User: The target is large ribosomal subunit protein mL61 from Saccharomyces cerevisiae.

Target sequence: MSKVAQQLKFLNKISATTRLPQILVDPKKYSGLRLTFQTKNHNGHMGARVFWHNYLPTLQFYNPRMKFDVIRIKNEDKQKSVPCKLEILSHEGSVVETIDMRNKMHEDIMKDLLDKIEHVPLPENEIIRVGPQESII

Starting antibody Fv, with heavy (HC) and light (LC) chains each numbered sequentially: VH: QVQLVQSGAEVKKPGASVKVSCKASGYDFTYSPINWMRQAPGQGLEWMGWIYSAFNSTKYADKFQGRVTFTLDTSISTAYMELSRLRSDDTAVYYCAREDPVDLYFGYWGQGTLVTVSS VL: DVVMTQSPLSLPVTLGQPASISCRSSQSVVTSLGNTFLHWYLQKPGQSPQLLIYKASNRFSGVPDRFSGSGSGTDFTLKISRVEAEDVGVYYCMQSLQEPDTFGQGTKLEIK

In silico complex, binder last:
Amino acid sequence: MSKVAQQLKFLNKISATTRLPQILVDPKKYSGLRLTFQTKNHNGHMGARVFWHNYLPTLQFYNPRMKFDVIRIKNEDKQKSVPCKLEILSHEGSVVETIDMRNKMHEDIMKDLLDKIEHVPLPENEIIRVGPQESII
Amino acid sequence: QVQLVQSGAEVKKPGASVKVSCKASGYDFTYSPINWMRQAPGQGLEWMGWIYSAFNSTKYADKFQGRVTFTLDTSISTAYMELSRLRSDDTAVYYCAREDPVDLYFGYWGQGTLVTVSS
Amino acid sequence: DVVMTQSPLSLPVTLGQPASISCRSSQSVVTSLGNTFLHWYLQKPGQSPQLLIYKASNRFSGVPDRFSGSGSGTDFTLKISRVEAEDVGVYYCMQSLQEPDTFGQGTKLEIK
């Protein structure tokens, strides 16, 4: 697969094939999301890291005015607990909701976000698809 | 085909209010905010804000906060802009436009409504 | 507010010659994913604005290929490869990444 084809497949994963975060968020209520978790995966932080890599790009792609802050805390001590949270921010900078990400799969973190954030599903005709298409006539 | 049709020109006295309509057709009104802009004679474009059916929410530019109100009648796919306490410097052509909810451009504009404010 | 500054403000062009319009933003209009929220409009005499280019470089449907856009960050250019009589009007850049949406002052293109 050429480098161009690999890049298009990656972009299409962000825009089209990663379905769960394909939402529009109420732009009146929210200014952004802030993720806080440790650099190492122990103590149940793996799900936060996977959410950051696999879902956050799609959320930003479809909500470009939202700001996405990722705060990573260095913690080598498996006995020490540090924050593992997702915060929903207002335009005034206050935290509207906090979601505990600890010991959750990225899919479950996303479902918790959907339960707390006012959103609508992205209409099918607004999904952006890039790369090879079957109907090239 | 996407089309935005605005109400006709208005002449108002200072202190009055004006309500401009914008009827949308050819697309799902719910998921594309209607934005309002104005253009004073011989001048550039000024964003006034938007109304978003999907969230039943509005945003107003600070300059117009307190004087402008956006409303919808979804049964007839029509947006309204009402500007109160009119002044002579409110004389302008007022436009509605459909905002693409993802790429944030204005692809389709109404024909414009001239509002003239004179004593 | 993001200030959009266009140059030139007046652009007389000989028919069939290229034209170039510059637009600068006071802040970046690019997301961390590399998406640019800078758009170009043409307002022909007596008409509503019409979209030409969205997200810096994408031609809107029905726009002739003699129009092209480029740039990134804060610096953007609209080019017309061969100006035609129908291209007369005022060109506006607009950013939509940060509310309020803001327009440049306009560039009036005229045939010499």

Advisor: All structures here are predicted, and every binding outcome is inferred from them rather than measured.

User: What does LC Asp101 to Leu do?

Advisor: It is expected to enhance affinity, and is carried forward. The aspartate forms a salt bridge with target Arg65, whereas leucine only grazes that residue, so the local contact does not explain the gain. Shifts elsewhere may contribute: HC Val102 now rests against target Phe61, and HC Tyr31 trades target Val120 for Glu126.

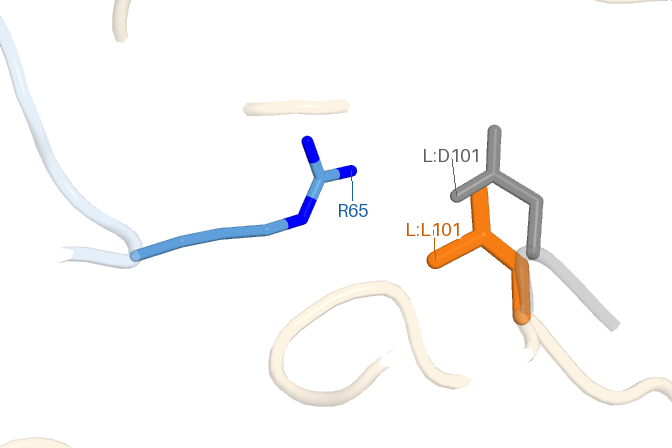
LC Asp101 to Leu beside target Arg65, with the old side chain gray, the new one orange and the target blue. Throughout, dashed lines are the polar contacts of just the one model drawn; only those that persist from model to model count as bonds in the text.

User: What about HC Trp50 to Leu, HC Phe55 to Val and LC Phe37 to Arg?

Advisor: Computed binding goes down sharply. Beforehand, HC Trp50 lies against target Pro27, LC Phe37 against target Pro64, and HC Phe55 across target Leu24 through Pro27, His119 and Val120. The new design cannot be placed reliably. Aromatic rings stack well on prolines, and smaller or charged replacements probably cover these loops poorly.

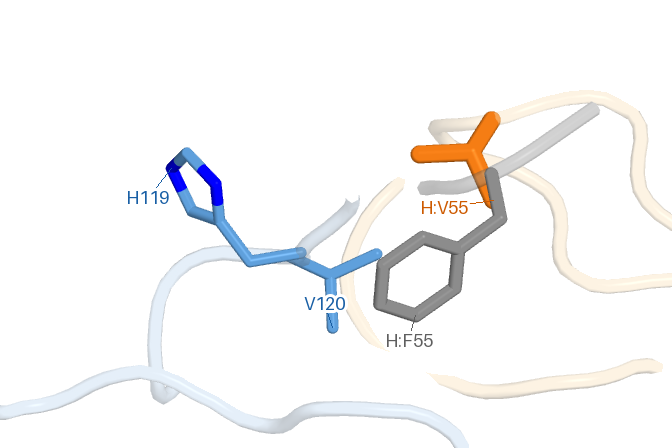
HC Phe55 to Val near target His119 and Val120, with the old binder overlaid on the new pose.

User: And HC Asp28 to Asn, HC Asp100 to Asn, LC Glu99 to Leu and LC Leu101 to Pro?

Advisor: This set is predicted to be deleterious. HC Asn28 removes a negative charge near target Glu126, and LC Leu99 sits more closely against target Arg65. HC position 100 still lacks a stable contact, and LC position 101 still just skims that arginine. However, HC Tyr52 and HC Phe55 both lose target Pro27, which may outweigh the relief of repulsion.

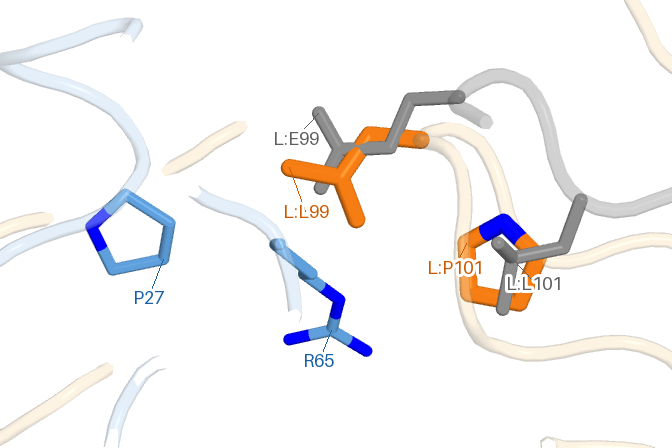
LC Glu99 to Leu and LC Leu101 to Pro, with target Pro27 and Arg65.

User: How does HC Thr58 to Trp fare?

Advisor: It is predicted to be neutral, so it is not kept. A backbone hydrogen bond to target Lys28 gives way to a glancing contact. That bond appears dispensable, and the large ring finds little surface to cover.

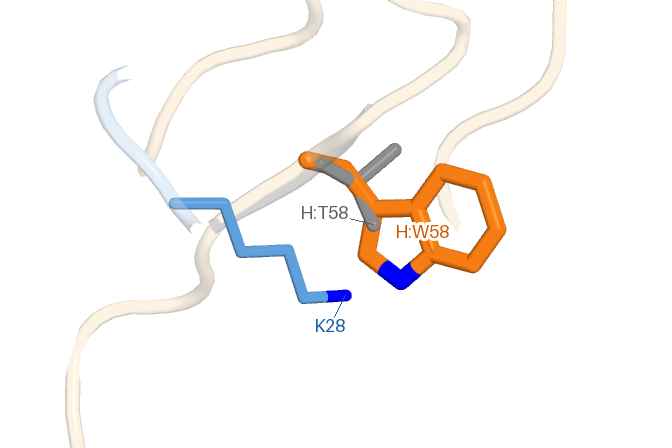
HC Thr58 to Trp beside target Lys28.

User: What happens with HC Glu99 to Gly, HC Leu104 to Phe, LC Leu33 to Asn and LC Glu99 to Leu?

Advisor: Together they are expected to reduce affinity greatly. Glycine removes the salt bridge from HC Glu99 to target Arg65, and HC Phe104 meets target Pro27 and Arg65, where leucine covers Pro64 and Arg65. LC Asn33 loosens the contact with target Gln60, while LC Leu99 has no lasting partner. Losing the charge pair while adding bulk nearby is a plausible cause, though neither swap is isolated.

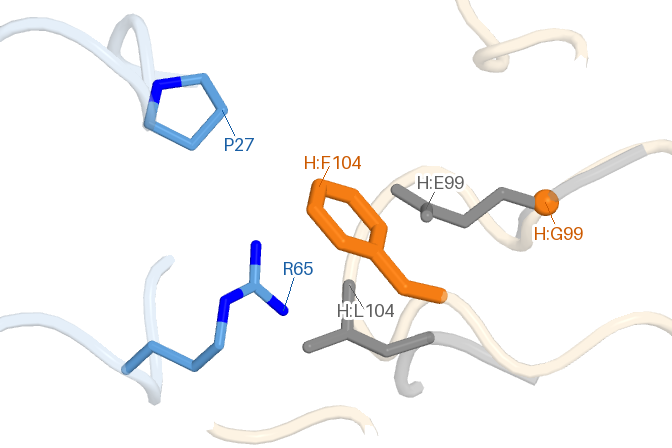
HC Leu104 to Phe and HC Glu99 to Gly near target Pro27 and Arg65, with the old binder overlaid on the new pose.

User: What about LC Thr31 to Asn, LC Leu33 to Asn and LC Glu99 to Leu?

Advisor: Computed binding goes up slightly, making this the best design so far. LC Thr31 only brushes target Gln60 and Pro64, while asparagine hydrogen bonds to the Pro64 backbone. LC Asn33 keeps the packing against target Gln60, and LC position 99 stays at the fringe of target Arg65. An amide is a good donor for a backbone carbonyl, so the new bond may help, but the gain belongs to the group.

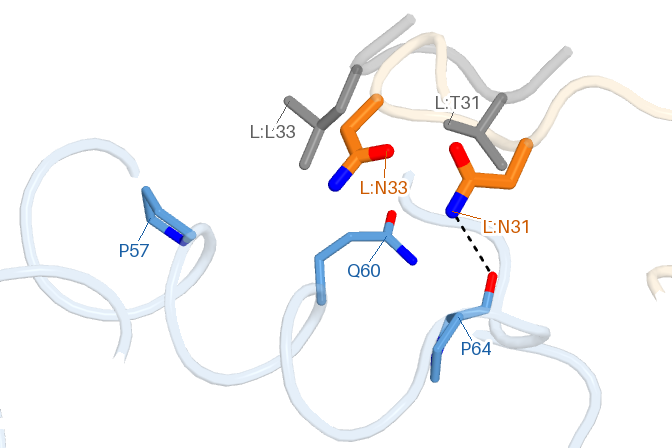
LC Leu33 to Asn and LC Thr31 to Asn, with target Pro57, Gln60 and Pro64.

User: What if this design takes the reverse swap, LC Leu101 to Asp?

Advisor: Computed binding is essentially unchanged, and leucine stays. The salt bridge to target Arg65 returns, while HC Trp50 loses its contact with that arginine. Burying charges costs hydration, which may offset their attraction. Leucine's earlier advantage seems to depend on the surrounding sequence.

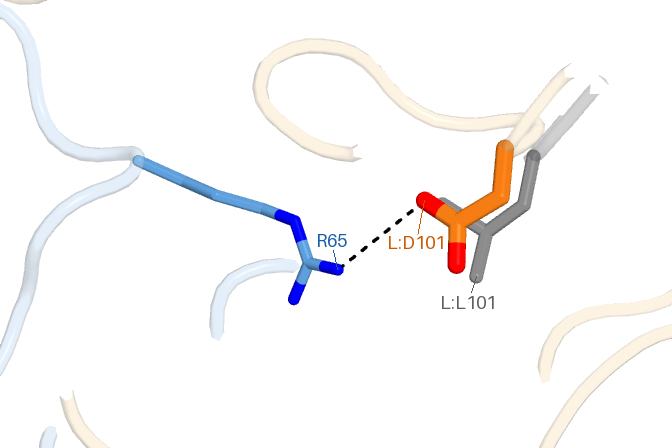
LC Leu101 to Asp beside target Arg65.

User: How about HC Trp50 to Glu, HC Leu104 to Glu, LC Ser32 to Asn and LC Leu97 to Tyr?

Advisor: The combination is predicted to be strongly deleterious, with no dependable model of the complex. In the best design so far, HC Trp50 and HC Leu104 both touch target Arg65 and cover target Pro27 and Pro64, respectively. LC Ser32 bonds to the backbone of target Phe68, and LC Leu97 makes only light contact. Glutamates might seem suited to an arginine, but they probably sacrifice the nonpolar packing around it.

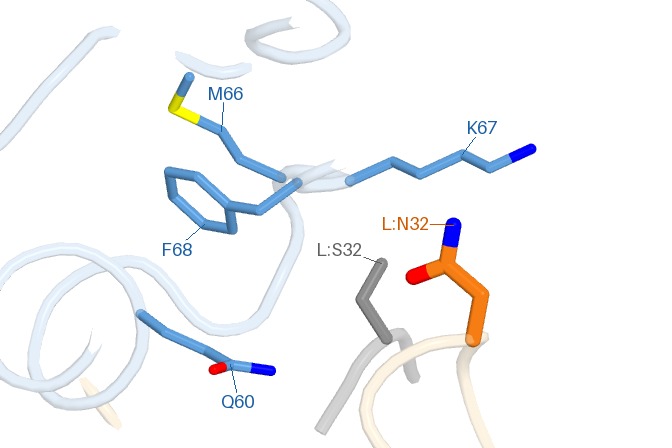
LC Ser32 to Asn, with target Gln60, Met66, Lys67 and Phe68.

User: And HC Ser53 to Thr, HC Val102 to Thr, HC Leu104 to Phe and LC Asn31 to Thr?

Advisor: Computed binding falls steeply. The new pose is uncertain, so only the old contacts offer clues. HC Val102 sits against target Phe61, Tyr62 and Ile128, a hydrophobic patch that may disfavor threonine's hydroxyl. The swaps also enlarge HC Leu104 and remove the LC amide that bonds to target Pro64. HC Ser53 has no stable contact to lose.

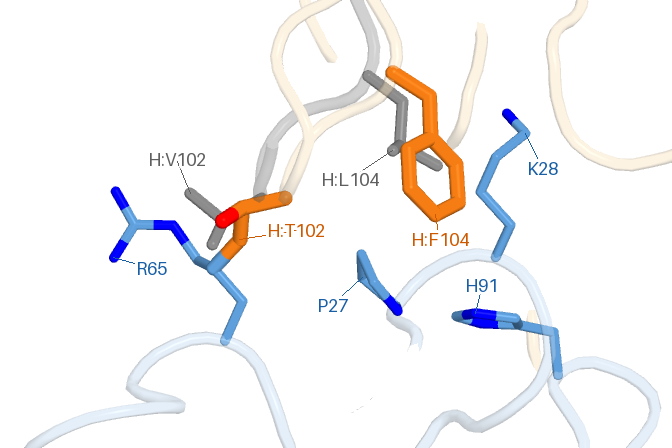
HC Leu104 to Phe and HC Val102 to Thr near target Pro27, Lys28, Arg65 and His91, with the old binder overlaid on the new pose.

User: What do HC Asp100 to Ser, LC Asn35 to Ser and LC Leu101 to Asp do?

Advisor: They are expected to leave affinity about the same, and are not adopted. The first two positions do not engage the target before or after. LC Asp101 again pairs with target Arg65, and again no net benefit appears.

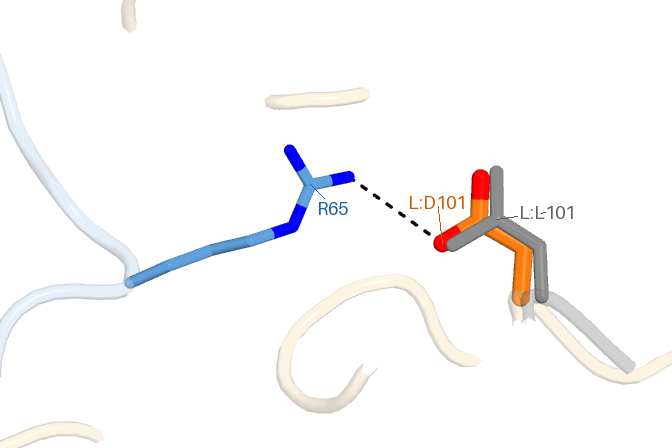
LC Leu101 to Asp next to target Arg65.

User: What about HC Ser53 to Thr, LC Asn35 to Ser and LC Ala56 to Val?

Advisor: These are expected to reduce affinity. None of the residues, old or new, holds a contact with the target, so the effect is presumably indirect. HC Tyr31 loses target Pro123 and HC Thr58 loses its bond to target Lys28, while HC Tyr52 gains one to target Arg65. Such mixed shifts do not clearly explain the decline.

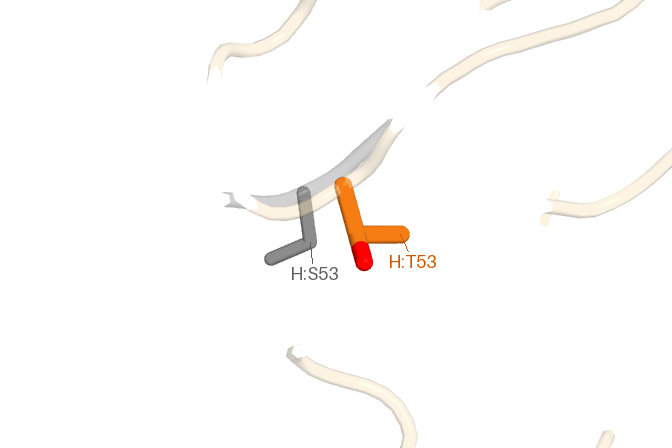
HC Ser53 to Thr, with no target residue near enough to draw.

User: How does a design with HC Tyr31 to Asp, HC Val102 to Met, LC Asn31 to Lys and LC Ser32 to Gln fare?

Advisor: A large drop in affinity is predicted, and no trustworthy pose emerges. HC Tyr31 normally spans target Leu24, Val120, Leu122, Pro123 and Glu126. Aspartate would give up that coverage and bring a negative charge toward the glutamate. Methionine may overfill the site of HC Val102, and both LC swaps replace residues that hydrogen bond to the target backbone.

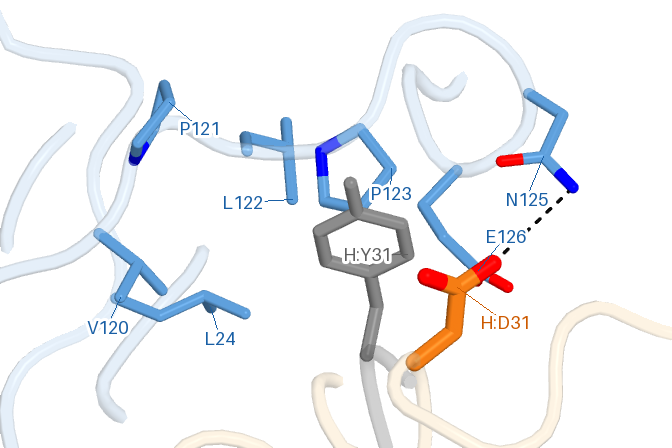
HC Tyr31 to Asp, with target Leu24, Val120 through Pro123, Asn125 and Glu126.

User: And LC Leu97 to Tyr alone?

Advisor: The swap is predicted to be neutral, so leucine remains. Tyrosine leans on target Arg65, where leucine only skims target Pro64 and Arg65, but the closer contact seems to add little. This tolerance suggests that the earlier design containing LC Tyr97 suffers mainly from its other swaps.

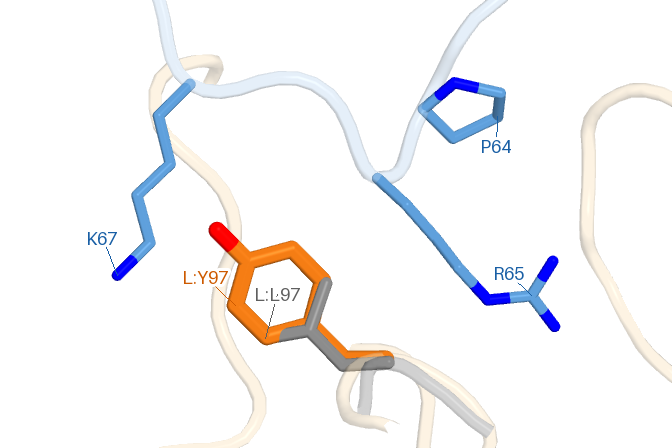
LC Leu97 to Tyr, with target Pro64, Arg65 and Lys67.

User: What happens with LC Val30 to Gln, LC Ser32 to Gly, LC Asn35 to Ser and LC Ala56 to Val?

Advisor: They are predicted to be slightly beneficial, and all join the best design so far. LC Gly32 gives up serine's hydrogen bond to the backbone of target Phe68 and just grazes target Gln60. The other positions have no lasting target contact either way. Glycine might let the loop relax, but the contacts do not account for the gain.

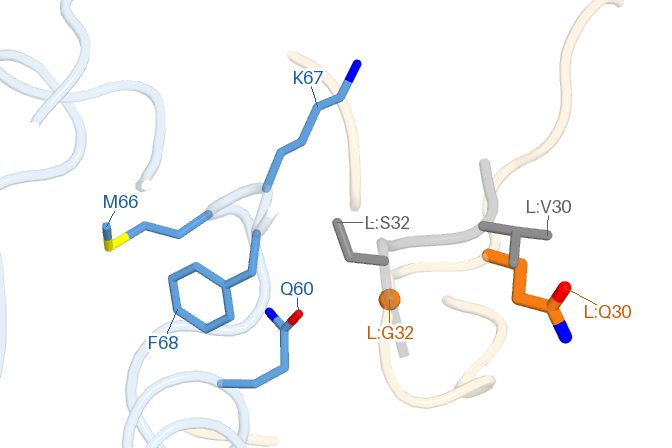
LC Ser32 to Gly and LC Val30 to Gln, with target Gln60, Met66, Lys67 and Phe68.

User: What does HC Ser57 to His do?

Advisor: Computed binding holds level, and serine is retained. Histidine preserves the hydrogen bond to target Asp26 and adds packing against target Pro27 and Lys28, while HC Tyr52 loses target Leu24. Either hydrogen bond donor appears to serve here.

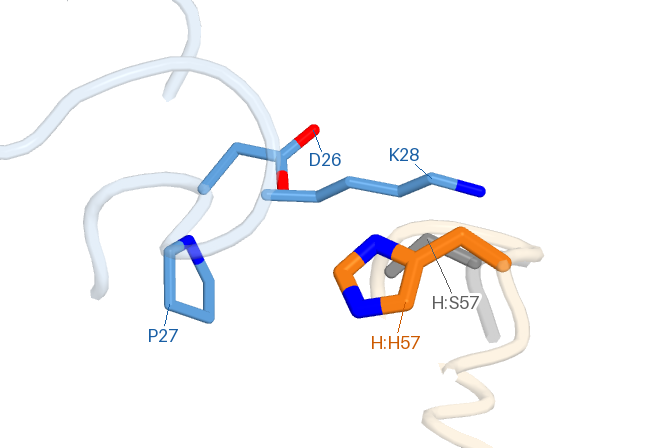
HC Ser57 to His, with target Asp26, Pro27 and Lys28.

User: How about HC Ala54 to Trp, HC Phe55 to Gln and HC Glu99 to Tyr?

Advisor: This is expected to reduce affinity severely, and the binder's placement becomes uncertain. Tryptophan adds bulk where HC Ala54 just reaches target Val120. Glutamine replaces the ring that spans the target loops around Leu24 and His119, and tyrosine cannot keep the salt bridge to target Arg65. Any of these could contribute.

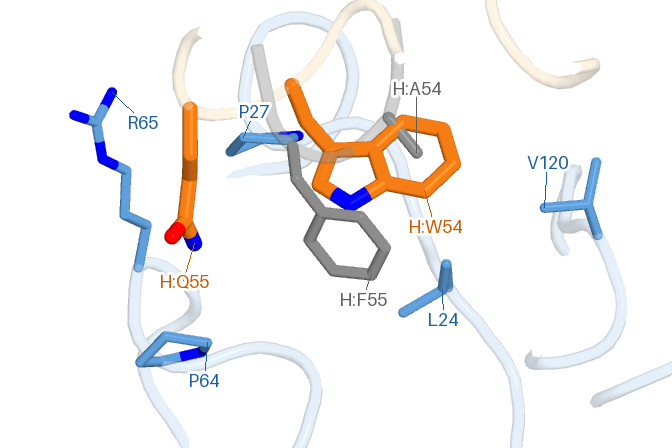
HC Phe55 to Gln and HC Ala54 to Trp near target Leu24, Pro27, Pro64, Arg65 and Val120, with the old binder overlaid on the new pose.

User: Which design is best overall?

Advisor: It is this one: VH: QVQLVQSGAEVKKPGASVKVSCKASGYDFTYSPINWMRQAPGQGLEWMGWIYSAFNSTKYADKFQGRVTFTLDTSISTAYMELSRLRSDDTAVYYCAREDPVDLYFGYWGQGTLVTVSS VL: DVVMTQSPLSLPVTLGQPASISCRSSQSVQNGNGSTFLHWYLQKPGQSPQLLIYKVSNRFSGVPDRFSGSGSGTDFTLKISRVEAEDVGVYYCMQSLQLPLTFGQGTKLEIK

Its HC is unchanged, and its LC carries Val30 to Gln, Thr31 to Asn, Ser32 to Gly, Leu33 to Asn, Asn35 to Ser, Ala56 to Val, Glu99 to Leu and Asp101 to Leu. Its computed binding is far better than that of the starting design, and its interface is predicted with confidence.

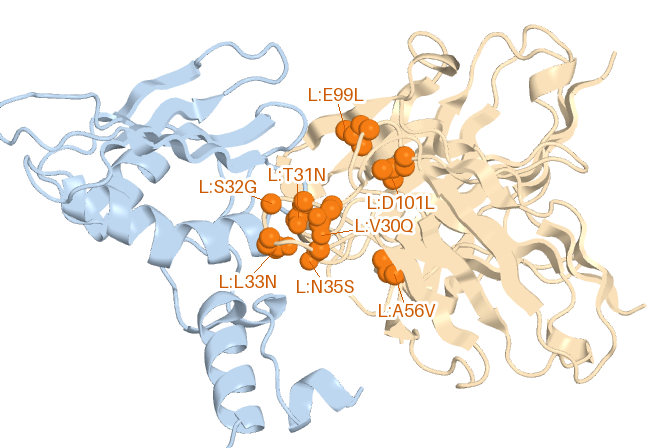
The whole final complex, with the target pale blue, the binder pale orange and side chains that differ from the start as orange spheres.

User: What does this target want from a binder?

Advisor: The predictions favor aromatic side chains over its proline-bearing loops: HC Tyr31 around target Pro123, HC Trp50 and HC Tyr52 on target Pro27, HC Phe55 across target Leu24 and Val120, and LC Phe37 on target Pro64. They also favor aliphatic residues, with HC Val102 against target Phe61, Tyr62 and Ile128, and HC Leu104 against target Pro64 and Arg65. The preferred polar partners are an acid at HC position 99 for target Arg65 and, more tentatively, an amide at LC position 31 for the backbone of target Pro64.

Another acid at LC position 101 brings no predicted advantage, nor do larger rings at HC positions 57 and 58 or LC position 97. The predictions argue against shrinking or charging the aromatic residues, making HC Val102 or HC Leu104 polar or bulkier, and removing HC Glu99. Those losses all come from combined swaps, so they support preserving this core as a whole without showing which member matters most.